Engineer: The target is prephenate dehydratase from Fructobacillus: MPTIHTLGPVTTDSYQAAEHLQDEDPAYQGLAIETHPDFESVYQNLAAYAGDYFLVPTAYQNKDGNNWTNNHYRYLDRLQIATVFHLPTLPMLLTENKSVTNGKAILHAATKELIQQFMKVTDQDLQVDYVPSKPLAQTAFEAGDYQYAIFSKQSFVPHGDLKIIKEYHPEMVWCLYQIK

The starting binder is: SAEREARRAQLEELLADLIAMLAAFIATGGNASGDDGRNDDGDPLTPAEYEKFVQLYEKYIQYTIDQLKKL

Structure prediction before any mutation:
Amino acid sequence: MPTIHTLGPVTTDSYQAAEHLQDEDPAYQGLAIETHPDFESVYQNLAAYAGDYFLVPTAYQNKDGNNWTNNHYRYLDRLQIATVFHLPTLPMLLTENKSVTNGKAILHAATKELIQQFMKVTDQDLQVDYVPSKPLAQTAFEAGDYQYAIFSKQSFVPHGDLKIIKEYHPEMVWCLYQIK
Amino acid sequence: SAEREARRAQLEELLADLIAMLAAFIATGGNASGDDGRNDDGDPLTPAEYEKFVQLYEKYIQYTIDQLKKL
Repeated sequence: MPTIHTLGPVTTDSYQAAEHLQDEDPAYQGLAIETHPDFESVYQNLAAYAGDYFLVPTAYQNKDGNNWTNNHYRYLDRLQIATVFHLPTLPMLLTENKSVTNGKAILHAATKELIQQFMKVTDQDLQVDYVPSKPLAQTAFEAGDYQYAIFSKQSFVPHGDLKIIKEYHPEMVWCLYQIK
Repeated sequence: SAEREARRAQLEELLADLIAMLAAFIATGGNASGDDGRNDDGDPLTPAEYEKFVQLYEKYIQYTIDQLKKL
């Protein structure tokens, strides 16, 4: 049986999009979902996955500037679009620790425009630290090291002085490929 | 209490996420995509920046373990 390849771990929006696809389309129901540490490891090994499926967000961009568009054209001979859908990602939160007044914010760089908008609207000049994952930002914030943070809502519950200031509900467009 | 049980579940999920993200970070040499396939569009990490992020993961993994022990 074919496998669906996508970004892991199972808590990612990519894995949740693969599960959503299986819930909505019987053609993909019951297929195994194999998680990978990045999308490039799948793109660079497509021949090994011939006959399988590959799920990629169209906003994909890695640190080297490679993106969905570059790979789409690079691998035209290997990839056939099977379906395209959109789905809300997990809600993202802008949070504040009312006990911390250090003017520091922590977030994944992909959400940098959200903090820039907040700084502009509130007329604040925050020191923004970028980290490579949303869980890292959340944990640093909960530890009391940062006044503000942006991260996914999935496991966060407001408590004590930790408050949600704003909630974001972005959508993502997903492309499911069949790998030739 | 209900609040303590909710906090434990939150911390356990966060710990699992931190461990998985550290593993992905190491496996890709710091080039892992973000949770939704996005990451920053900046320069490649220097060796010092790479080591800094590994140390931050280790720091906050330990913090999360310590918080779980207090429950």

Analyst: The structures and binding effects here are plausible, but all are computed rather than measured.

Engineer: Take S to D at position 33 with R to F at position 38, both in the binder's loop. S33 only grazes the target around P37 and D38, while R38 rests on target A59. What does the pair do to predicted binding?

Analyst: It enhances predicted binding, so this variant becomes the working design. D33 settles against target L7 and D38 and hydrogen-bonds to the backbone of target P37 and F39. F38 keeps A59 and adds target M172, though binder D41 loses its hydrogen bond to Q61. Firmer loop anchoring may explain the gain, but neither substitution can be credited alone.

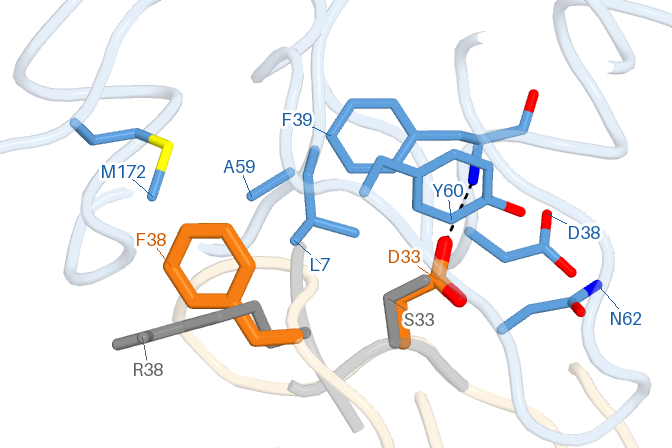
S to D at position 33 and R to F at position 38, old side chains gray and new ones orange, with target residues including L7, D38, F39, A59 and M172 in blue. These views use one predicted model apiece and draw its polar contacts as dashes; the discussion ignores those that don't recur across predictions.

Engineer: Are N to A at position 39 and Y to R at position 63 predicted to make it bind better? Loop residue N39 makes a backbone hydrogen bond with target Q61 and touches N62. Binder Y63, in helix 2, lies against target T139 and A143.

Analyst: No, it is predicted to bind worse. A39 hardly reaches the target, and R63 trades the ring's contacts for a salt bridge with target D145. That charge pair apparently cannot cover the combined losses.

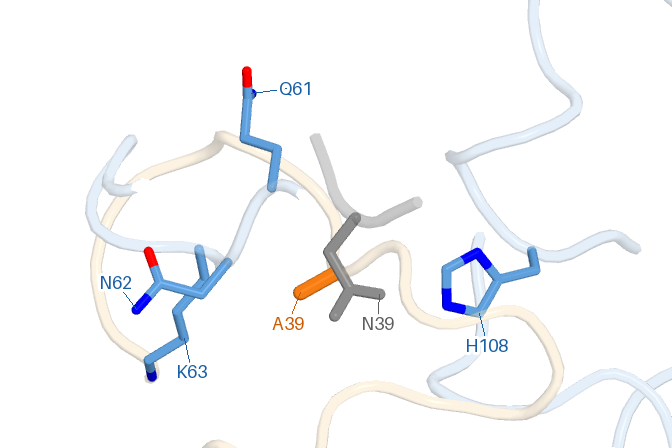
N to A at position 39, with target Q61, N62, K63 and H108.

Engineer: Suppose someone swaps in F to L at position 53, where helix 2 meets target V131 and P132. Is that an upgrade?

Analyst: No, a predicted downgrade. The variant has no reliable pose, so its contacts are unknown. Leucine may be too small to replace a broad ring on this nonpolar patch.

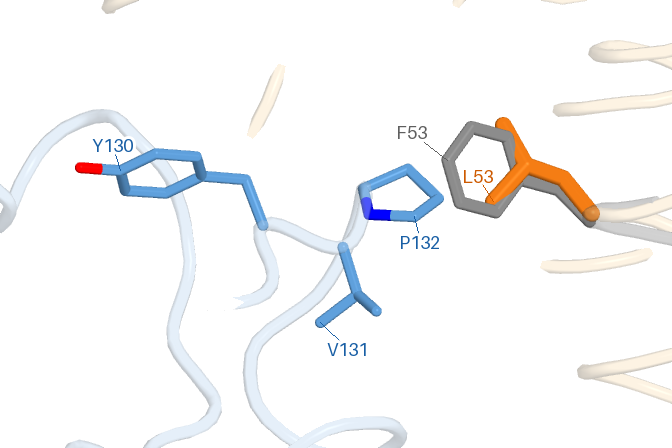
F to L at position 53, with target Y130, V131 and P132.

Engineer: Should I prioritize L to F at position 18? This helix 1 leucine nestles against target P135, L136 and T139.

Analyst: No, deprioritize it, as predicted binding falls. The binder's placement is again uncertain, so I can only suggest that a rigid ring crowds a spot that fits leucine.

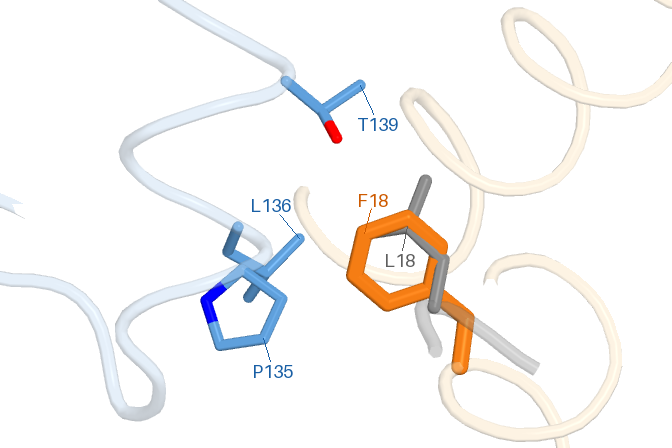
L to F at position 18, with target P135, L136 and T139.

Engineer: Explain the effect of E to G at position 13. In helix 1, E13 hydrogen-bonds to target Q154 and touches both it and S155.

Analyst: It leaves computed binding about unchanged, and the working design keeps E13. Glycine makes no lasting target contact, which suggests that the glutamate contributes little overall.

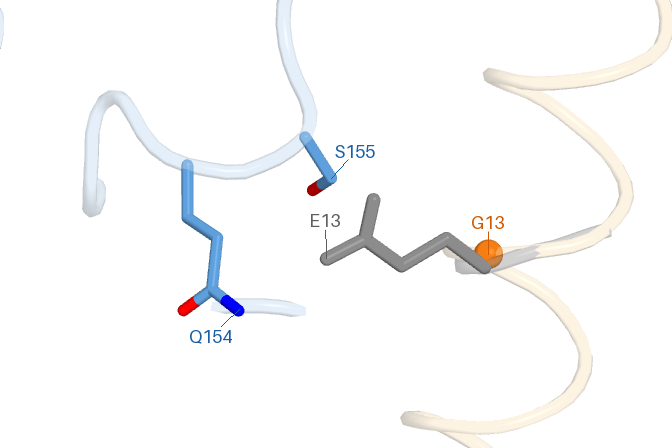
E to G at position 13, with target Q154 and S155.

Engineer: Does L to K at position 14 improve predicted binding? Binder L14, also in helix 1, sits against target P135 and Q138.

Analyst: No, modelled binding is weaker. K14 touches target T139 and forms a salt bridge with E142, but binder R7 loses its own bridge to E142. Binder F38 and Y63 also lose target M172 and T139, respectively. The lysine probably just replaces an existing charge pair while giving up nonpolar contact with the proline.

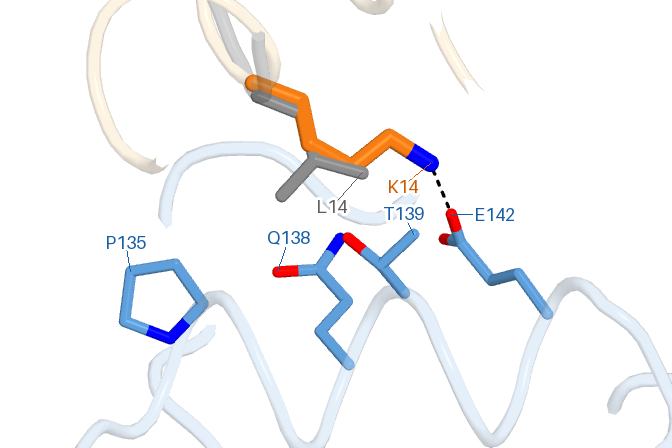
L to K at position 14, with target P135, Q138, T139 and E142.

Engineer: Would L to F at position 18 together with A to F at position 32 be an upgrade? L18 has its contacts with target P135, L136 and T139, while loop residue A32 only brushes target P37.

Analyst: No, a downgrade in the predictions, with no dependable pose. F18 already fares worse alone, so this shows only that F32 does not rescue it.

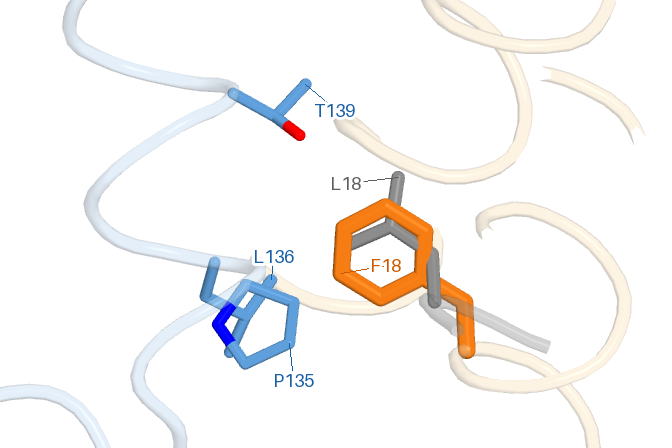
L to F at position 18, with target P135, L136 and T139.

Engineer: Should I prioritize E to D at position 13 with F to D at position 25? E13 has its hydrogen bond to target Q154, and F25, further along helix 1, covers target P132.

Analyst: No, binding is expected to fall. D13 has no stable contact, and D25 scarcely reaches P132. Binder D35 gains a salt bridge with target K134, but F38 moves from target A59 and M172 to Q61, and F53 loses V131. Since glycine at position 13 is tolerated, I suspect the charge replacing the ring beside P132, though that substitution is not isolated.

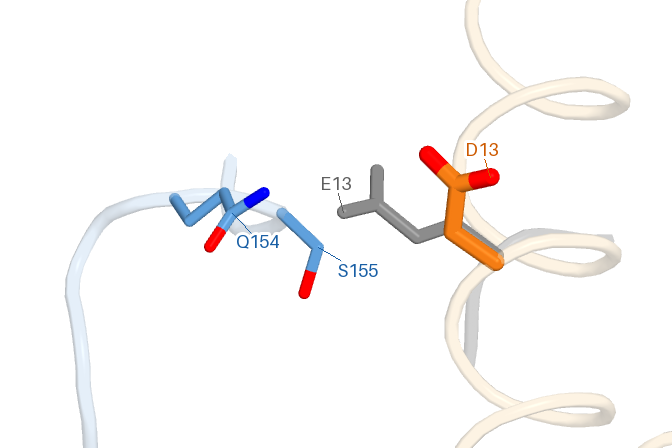
E to D at position 13, with target Q154 and S155.

Engineer: What does E to L at position 13 do? It replaces that same glutamate beside target Q154 and S155.

Analyst: It enhances predicted binding, and L13 joins the working design. Leucine still lies against Q154 and S155, without the hydrogen bond. It may cover that surface without the cost of drawing a charge out of water, and it suits a helix well.

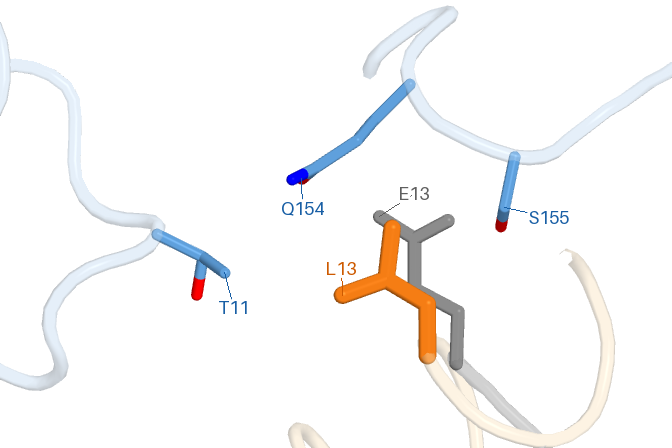
E to L at position 13, with target T11, Q154 and S155.

Engineer: Do D to G at position 33 and D to E at position 40 help modelled binding? Binder D33 grips the target's backbone at P37 and F39 and touches L7 and D38. Binder D40, also in the loop, touches target A109 and forms a salt bridge with K112.

Analyst: No, the variant is predicted to bind worse. G33 only skims target H108 and P132, and E40 only skims K63 and H108. Binder Y57 gains contact with target S133, but binder A24, D35 and F38 all lose contacts. The loop seems to come unmoored, and either substitution could contribute.

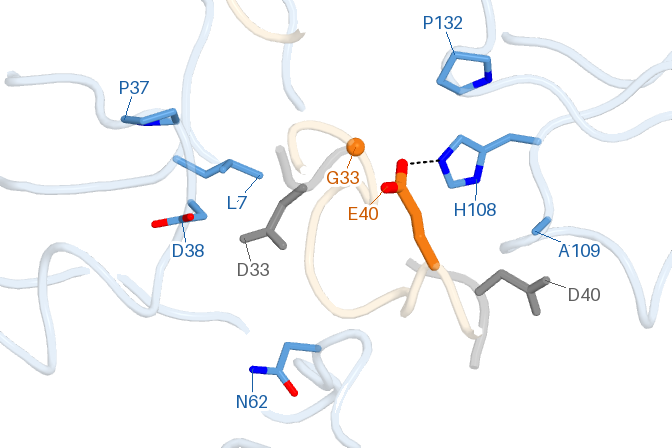
D to G at position 33 and D to E at position 40, with target residues including L7, P37, D38, H108 and A109.

Engineer: Suppose we use N to D at position 39. N39 has its backbone bond with target Q61 and rests against N62 and K63. An upgrade?

Analyst: No, a modelled downgrade. D39 keeps the backbone bond and K63 but loses N62, and binder D40 loses target A109. This already acidic loop may prefer a neutral amide here, which can donate hydrogen bonds as well as accept them.

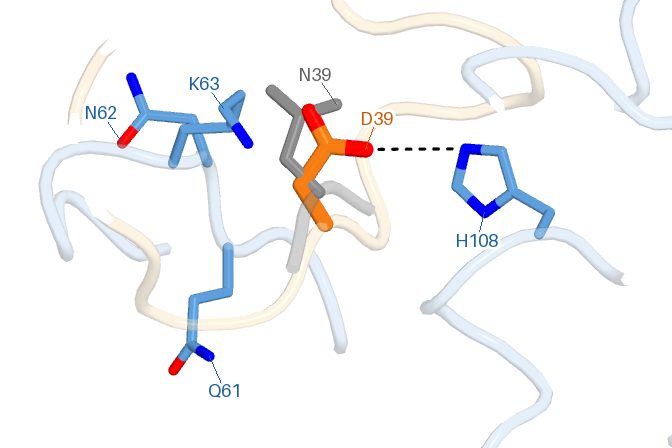
N to D at position 39, with target Q61, N62, K63 and H108.

Engineer: Should I prioritize N to A at position 39 on its own, replacing the same asparagine by target Q61, N62 and K63?

Analyst: No, predicted binding drops. A39 keeps all those contacts, so they don't explain the result. With both alanine and aspartate faring worse, the amide itself may matter, perhaps in shaping the loop.

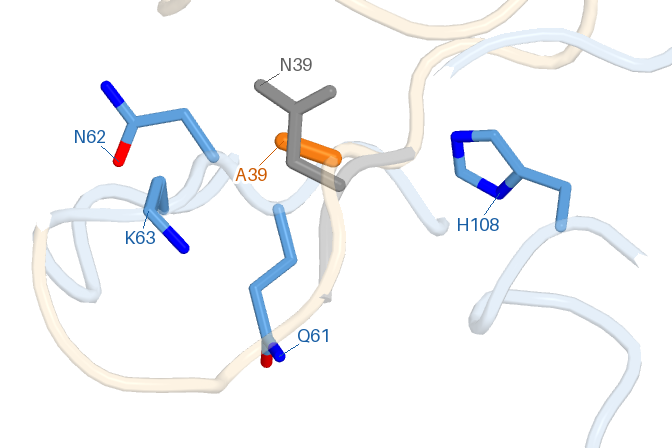
N to A at position 39, with target Q61, N62, K63 and H108.

Engineer: Explain what D to F at position 33 and Y to H at position 60 do. D33 holds the target's P37 to F39 stretch. Binder Y60, in helix 2, spans target L136, T139, A140 and A143 and hydrogen-bonds to D145.

Analyst: They severely impair predicted binding. F33 leaves that stretch and only grazes target K63, H108 and P132. H60 hydrogen-bonds to T139 but no longer reaches A143 or D145. Binder L18 loses T139, N39 its backbone bond with Q61, and K59 its salt bridge with D145. Weakening the loop and helix 2 together may explain the size of the drop.

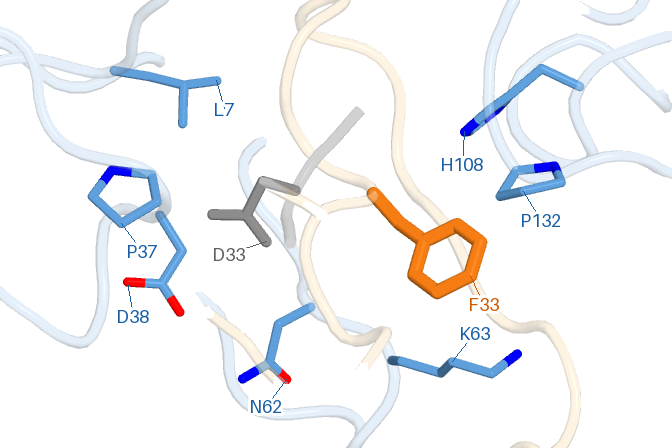
D to F at position 33, with target residues including L7, P37, D38, K63, H108 and P132.

Engineer: Is M to Y at position 21 predicted to make it bind better? In helix 1, M21 sits among target P9, S133 and P135.

Analyst: Yes, predicted binding goes up greatly, and Y21 enters the working design. It touches the same residues, so its partners alone don't explain the gain. A flat ring may fit against the prolines better than flexible methionine does. The loop also shifts: binder D35 gains target H108 and A110, and D36 gains L7 but loses a salt bridge with K134. Binder F38 and D40 lose target A59 and A109, respectively.

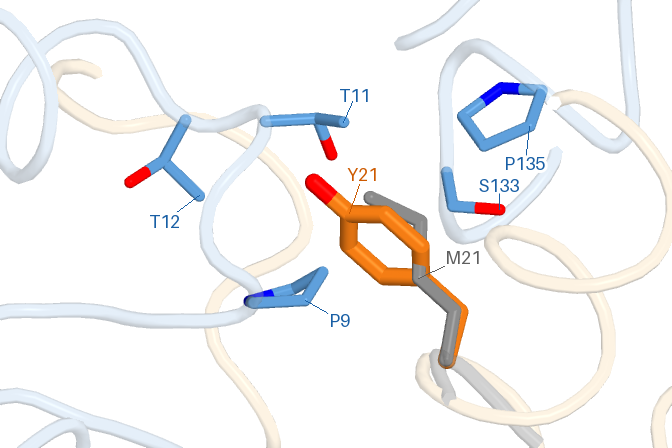
M to Y at position 21, with target P9, T11, T12, S133 and P135.

Engineer: Would swapping in F to I at position 38 be an upgrade? The loop's F38 now lies against target Q61 and A110.

Analyst: No, a computed downgrade. I38 turns to target A59 and M172. Binder D36 regains its bridge with K134 and binder Y63 touches T139, but D33 loses target Y60, and D35 loses H108 and A110. The larger ring may support a better loop arrangement.

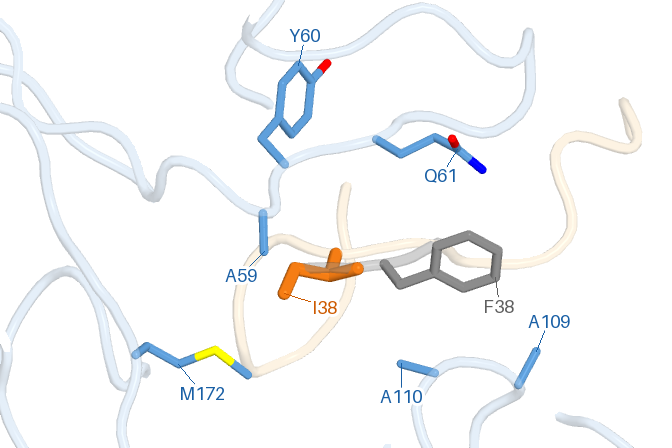
F to I at position 38, with target residues including A59, Y60, Q61, A110 and M172.

Engineer: Which design is best overall?

Analyst: The working design with L13, Y21, D33 and F38, which has a confidently modelled interface and is predicted to bind far better than the start: SAEREARRAQLELLLADLIAYLAAFIATGGNADGDDGFNDDGDPLTPAEYEKFVQLYEKYIQYTIDQLKKL

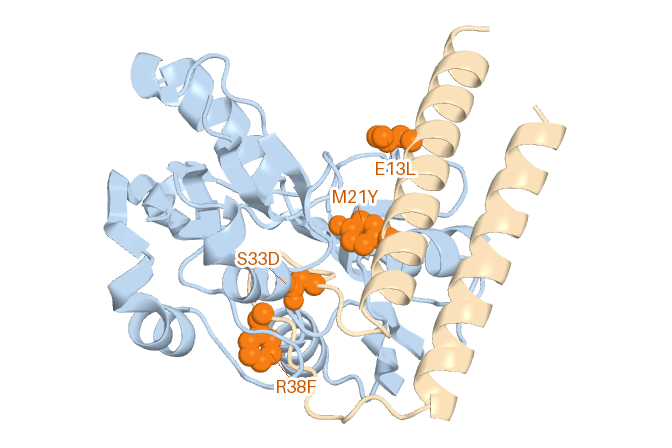
The whole final complex, with the target pale blue, the binder pale orange and side chains that differ from the start as orange spheres.

Engineer: What does this target want from a binder?

Analyst: The predictions favor nonpolar and aromatic side chains over target P9 and the V131 to A143 stretch. In helix 1, that means leucine at positions 14 and 18, tyrosine at 21 and probably phenylalanine at 25, plus leucine at 13 beside target Q154 and S155. In helix 2, they favor phenylalanine at 53 and probably tyrosine at 60. Binder R7 and K59 pair with target E142 and D145 nearby.

In the loop, they favor phenylalanine at 38, asparagine at 39 and probably aspartate at 33, which is only ever changed alongside another residue. They argue against a ring at 18, smaller side chains at 38 and 53, alanine or aspartate at 39, and trading nonpolar contact for a salt bridge, as at 14.